The binder covers a largely helical surface of a WXG100 family type VII secretion target from a Planctomycetota bacterium. Acidic and basic side chains mingle there with amides and a few hydrophobic residues, and a short loop lies at one edge. Every complex described here is a model, and every binding outcome is a prediction drawn from it, not a measurement.

Target: MQPGNIVAAAGRMQEAMEQLQIKWGATRDHWNDSMAERFEDQRIRPMLEQINTALPALSQMAQALQQALIQCGEPGERAGL

Starting antibody Fv: VH: QVQLVQSGGGLVKPGGSLRLSCAASGFTLSKYRMSWIRQAPGKGLEWVSDISGSGDTTEYADFVKGRLTISRDNVKNSMYLHMNSLRVEDTAVYYCARNGHKFDVWGQGTLVTVSA VL: EIVMTQSPGTLSLSPGETATLSCRASQMVIIVDVAWYQQRRGQAPRLLIYGASKRFTDTPDRFRGSGSGTDFILTISRLEPEDFAVYYCQYNMIYPLTFGQGTKLEIK

Numbering runs sequentially along each chain. Binder residues carry VH or VL, and residues without a chain label are the target's.

The first trial combines VH S52N and VL I31V, and ranks about level with the start. Neither design docks convincingly, so there are no contacts to compare, and the start remains the running best.

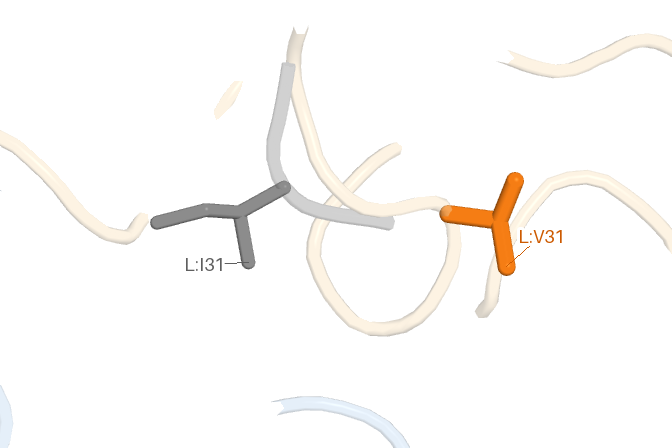
VL I31V, with the old binder laid onto the new pose and no target residue near enough to draw; close-ups show old side chains in gray, new ones in orange and target residues in blue. In every panel, a dashed line is a polar contact in that particular model; the text goes by what most predictions agree on, which may be fewer bonds.

VH R33H with VH S52K scores below the start. The pair moves a positive charge from CDR-H1 to CDR-H2, but the placement is still uncertain and cannot explain the drop.

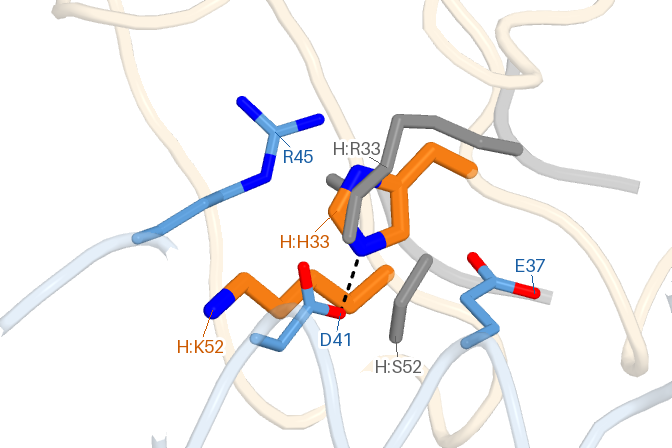
VH R33H and VH S52K with target E37, D41 and R45.

VH G53S and VL Y95L leave the ranking essentially unchanged. Adding a hydroxyl in CDR-H2 and removing an aromatic ring from CDR-L3 yields no reliable binding mode, and neither replacement is kept.

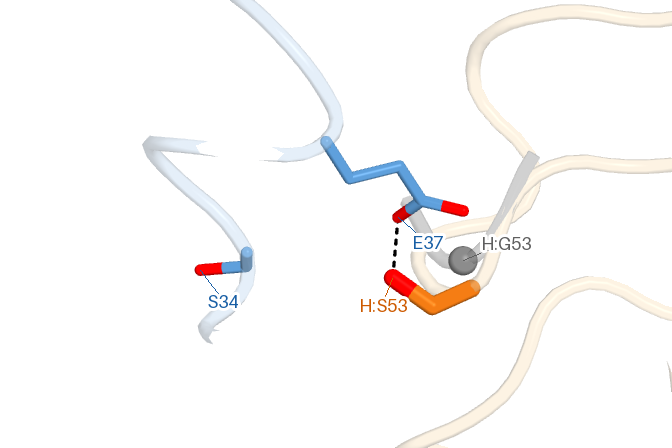
VH G53S with target S34 and E37.

VH S54E together with VL I94L brings a predicted gain and becomes the running best. A defined pose now appears. VH E54 lies against S34, hydrogen-bonds to it and forms a salt bridge with R38, while VL L94 rests on L48 and N52. A charge pair and a hydrophobic contact plausibly anchor separate parts of the site, though either replacement could be the main contributor.

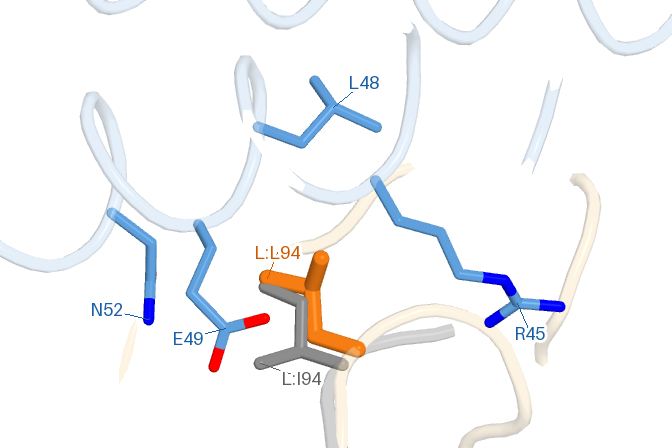
VL I94L with target R45, L48, E49 and N52.

The next trial makes VH S52N, D56Q and H101D, and ranks far worse. In the running best, VH S52 only grazes E37 and D41, but VH D56 pairs with R38 and VH H101 hydrogen-bonds to R28 and E40. The variant has no dependable pose. An aspartate beside E40 may be repelled, although the three replacements cannot be separated.

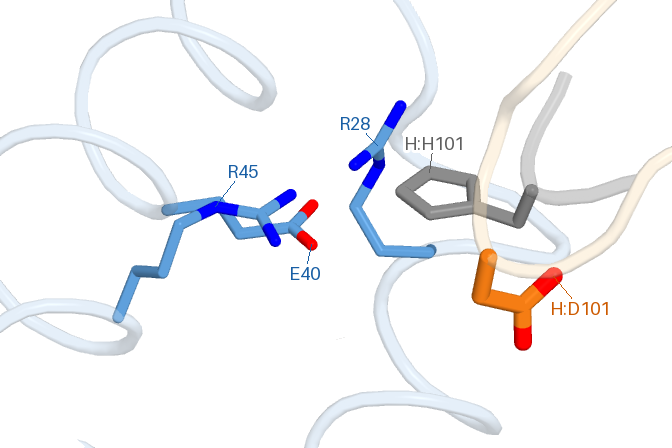
VH H101D with target R28, E40 and R45.

With VH Y32M, VL D33G and VL Y95V, the design is expected to be a weaker binder. VH Y32 has little contact with E37 to lose, whereas VL D33 supplies a salt bridge to R28 and VL Y95 leans on R45. Shortening both VL side chains may be why the docking becomes uncertain again.

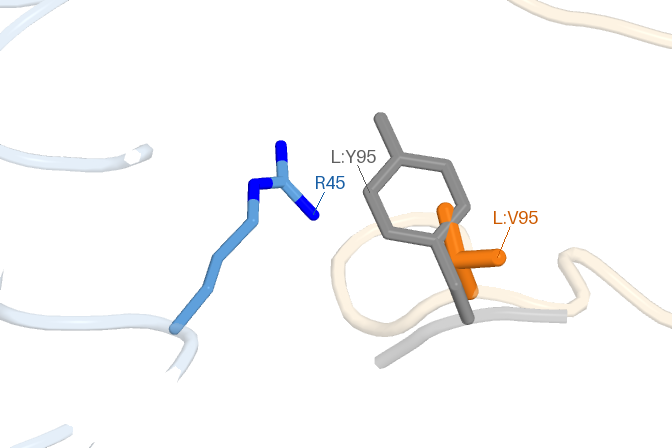
VL Y95V with target R45, the variant laid onto the earlier design's pose.

VL I30S plus VL M93Y scores above the running best and replaces it. VL Y93 keeps the methionine's packing on E40, R45 and L48 and its backbone hydrogen bond to R45, and adds a hydrogen bond to E40. Tyrosine seems suited to a spot that offers both greasy surface and a carboxylate. VL S30 stays against Q21 but gives up E18. Elsewhere, VL D33 bonds to Q21 and VL L94 reaches E49, while VH H101 loses its bond to R28.

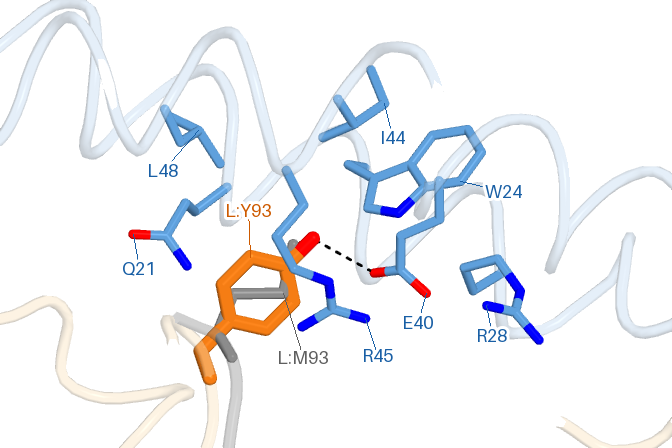
VL M93Y with target Q21, W24, R28, E40, I44, R45 and L48.

VH G53R and VL I31S give a predicted gain, and both are carried forward. The glycine offers only a backbone hydrogen bond to E37. Arginine retains it, adds packing and a salt bridge with E37, and reaches the loop to bond with the side chain and backbone of N32. VL position 31 makes no lasting contact before or after, and VL D33 lets go of Q21, so the contacts point to the arginine without proving it responsible.

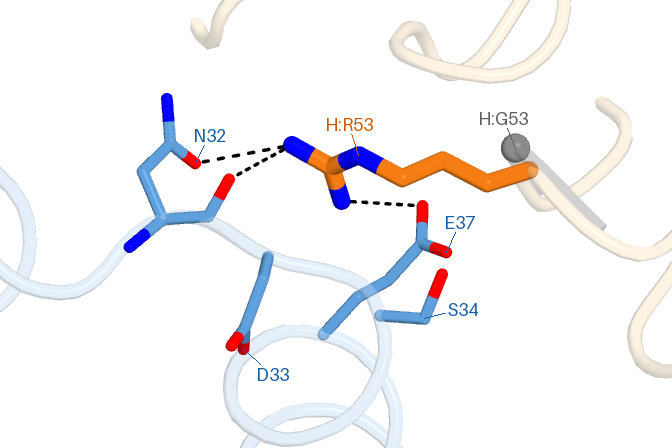
VH G53R with target N32, D33, S34 and E37.

Introducing VH G100N and VL D33N ranks better, giving a new running best. Neither old residue holds the target steadily at this stage. VH N100 just brushes N32, while VL N33 hydrogen-bonds to Q21 and nearby VL S30 picks up a bond to E18. A neutral amide may fit more comfortably than a carboxylate near this partly acidic helix.

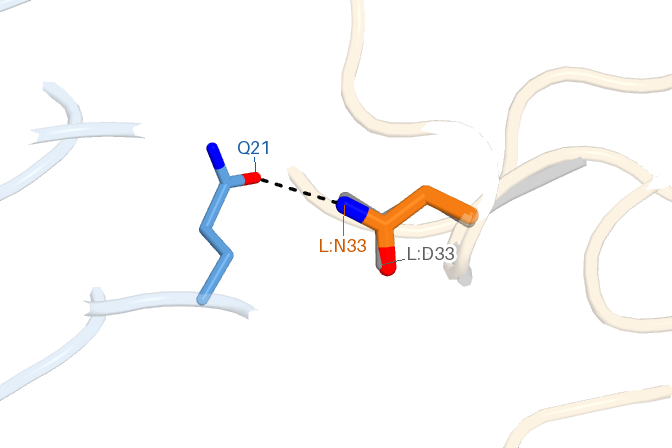
VL D33N with target Q21.

VL S30T paired with VL Y95N produces a large predicted loss. The threonine packs on E18 and Q21, exchanging the serine's hydrogen bond to E18 for one to Q21. VL N95 abandons R45 and hardly reaches E49. The missing ring is the likelier cause, and a new bond from VH H101 to E40 and packing of VL L94 on R45 apparently do not compensate.

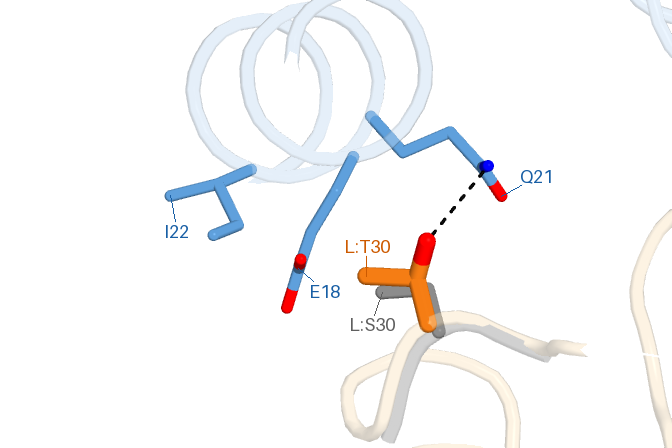
VL S30T with target E18, Q21 and I22.

The combination of VL V29I, S30D and L94V is expected to be a stronger binder and becomes the running best. VL I29 gains a backbone hydrogen bond to Q14. VL D30 stays on Q21 without the bond to E18, and VL V94 keeps L48 and E49 but releases N52. VH R53 shifts toward N32 and the backbone of D33, dropping its salt bridge with E37, while VH H101 bonds to E40 and VL N33 loses Q21. With so many exchanges, the contacts offer no single explanation.

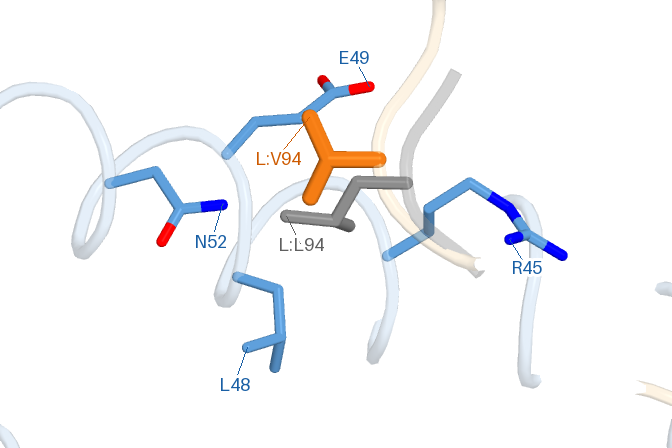
VL L94V with target R45, L48, E49 and N52.

VH H101Q with VL I29M scores below the running best. VL M29 preserves the backbone bond to Q14, but VH Q101 holds only R28, where histidine spans R28 and E40. VH R53 also loses its bonds to the loop backbone, regaining the E37 salt bridge but coming close to the like charge of R28. The cost therefore seems to lie on the VH side.

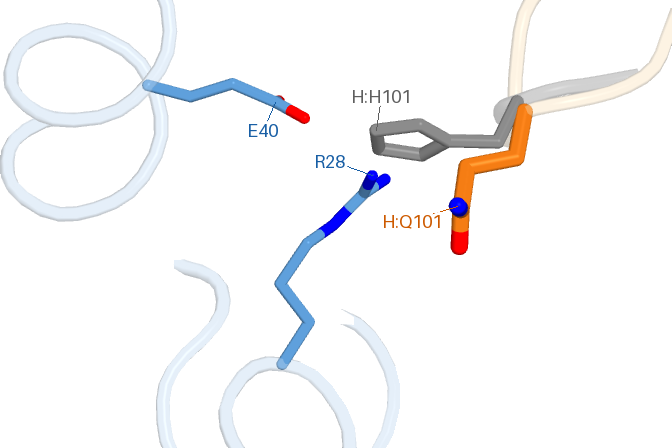
VH H101Q with target R28 and E40.

VH D56P and VL S31K together rank worse. Proline removes the salt bridge to R38 and may constrain CDR-H2. VL S31 by now bonds to E18 through both backbone and side chain, and lysine keeps only the backbone bond, forming no salt bridge despite its charge. Added contacts from VH R53 to E37 and from VL D30 to E18 and Q21 do not rescue the design.

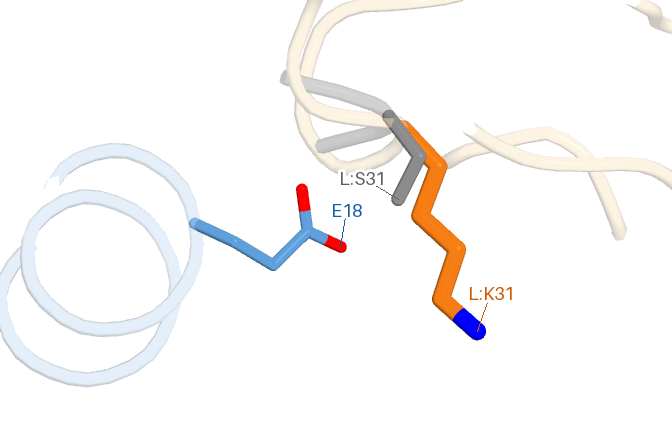
VL S31K with target E18.

For VH R53H, VL Y93D and VL Y95R, the predicted loss is large. The variant cannot be placed reliably, leaving no sign of the arginine's loop bonds or the tyrosines' packing. Charge offers a plausible reason, since aspartate would face E40 and the new arginine would face R45.

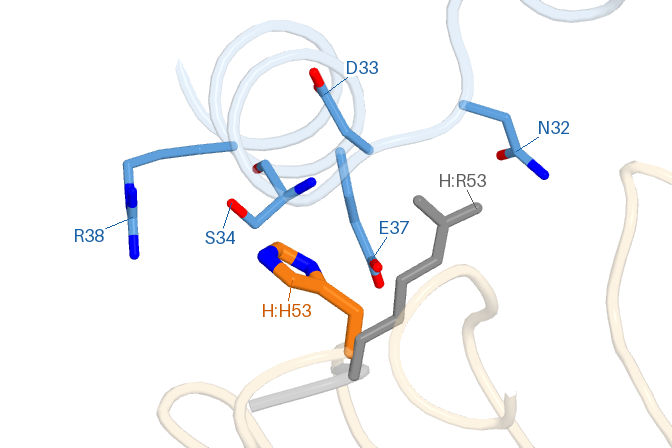
VH R53H with target N32, D33, S34, E37 and R38.

VH R53F with VH D56N ranks about the same, so the running best stands. Phenylalanine gives up the loop hydrogen bonds but lies across D33, S34 and E37, keeping the backbone bond to E37. VH N56 loses the salt bridge to R38. Unless the effects cancel, ring packing can stand in for the arginine's bonds and this salt bridge is dispensable.

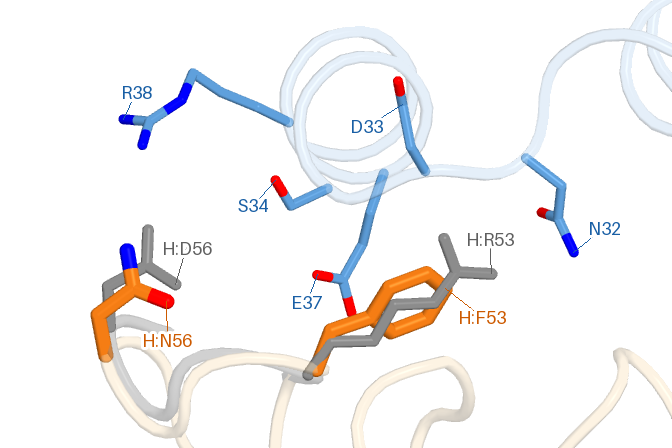
VH R53F and VH D56N with target N32, D33, S34, E37 and R38.

VH T57L and VL Q27M make no clear predicted difference and are not kept. Leucine turns a glancing contact with D41 into packing, while methionine stays on N52 and P56 but forfeits the glutamine's hydrogen bonds to N52. VH R53 trades packing on N32 for the E37 salt bridge. These gains and losses may simply balance.

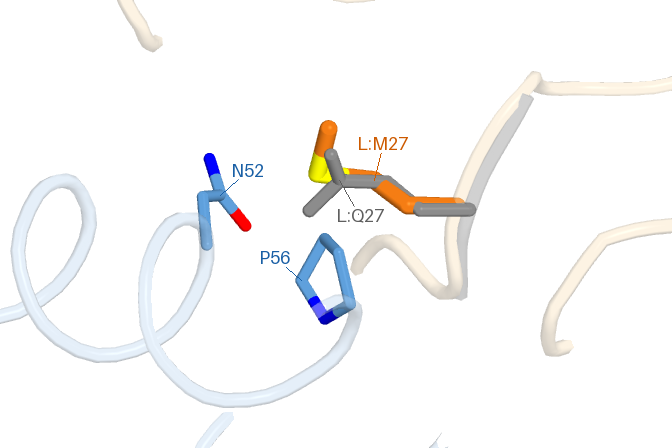
VL Q27M with target N52 and P56.

The best design overall is the one completed by VL V29I, S30D and L94V. Relative to the start it carries VH G53R, S54E and G100N and VL V29I, I30D, I31S, D33N, M93Y and I94V. It ranks far better than the start, and its interface is modeled with confidence.

Final design: VH: QVQLVQSGGGLVKPGGSLRLSCAASGFTLSKYRMSWIRQAPGKGLEWVSDISREGDTTEYADFVKGRLTISRDNVKNSMYLHMNSLRVEDTAVYYCARNNHKFDVWGQGTLVTVSA VL: EIVMTQSPGTLSLSPGETATLSCRASQMIDSVNVAWYQQRRGQAPRLLIYGASKRFTDTPDRFRGSGSGTDFILTISRLEPEDFAVYYCQYNYVYPLTFGQGTKLEIK

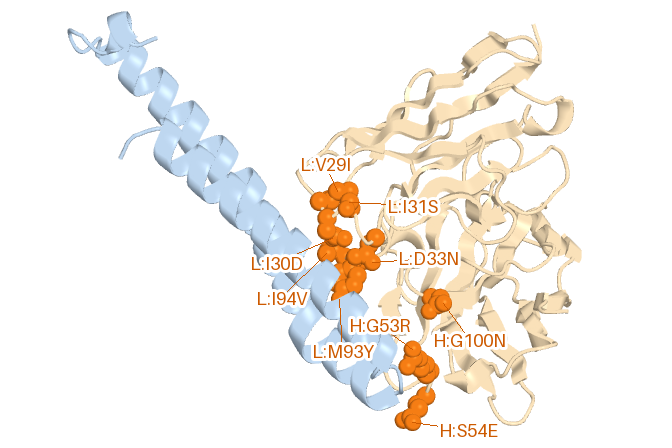
The whole final complex, with the target pale blue, the binder pale orange and side chains that differ from the start as orange spheres.

Because every trial changes several residues, the preferences at individual positions are inferences. At the center, the predictions favor tyrosine at VL 93 against Q21, E40, R45 and L48, tyrosine at VL 95 on R45, and leucine or valine at VL 94 over L48 and E49. Histidine at VH 101 is favored for spanning R28 and E40.

Toward the loop, they favor a large side chain at VH 53, arginine or phenylalanine, and glutamate at VH 54 for S34 and R38. VH R33 pairs with E37 and D41, despite lying near R45, while the acid at VH 56 appears optional. Along CDR-L1, the models favor a backbone bond from VL 29 to Q14, serine or aspartate at VL 30 against Q21, serine at VL 31 for E18, and VL V32 on Q21 and I22.

The predictions argue against acids facing E40, arginine at VL 95 facing R45, and shrinking that tyrosine once the pose is established. Glutamine at VH 101, proline at VH 56 and lysine at VL 31 also each belong to a design predicted to bind more weakly.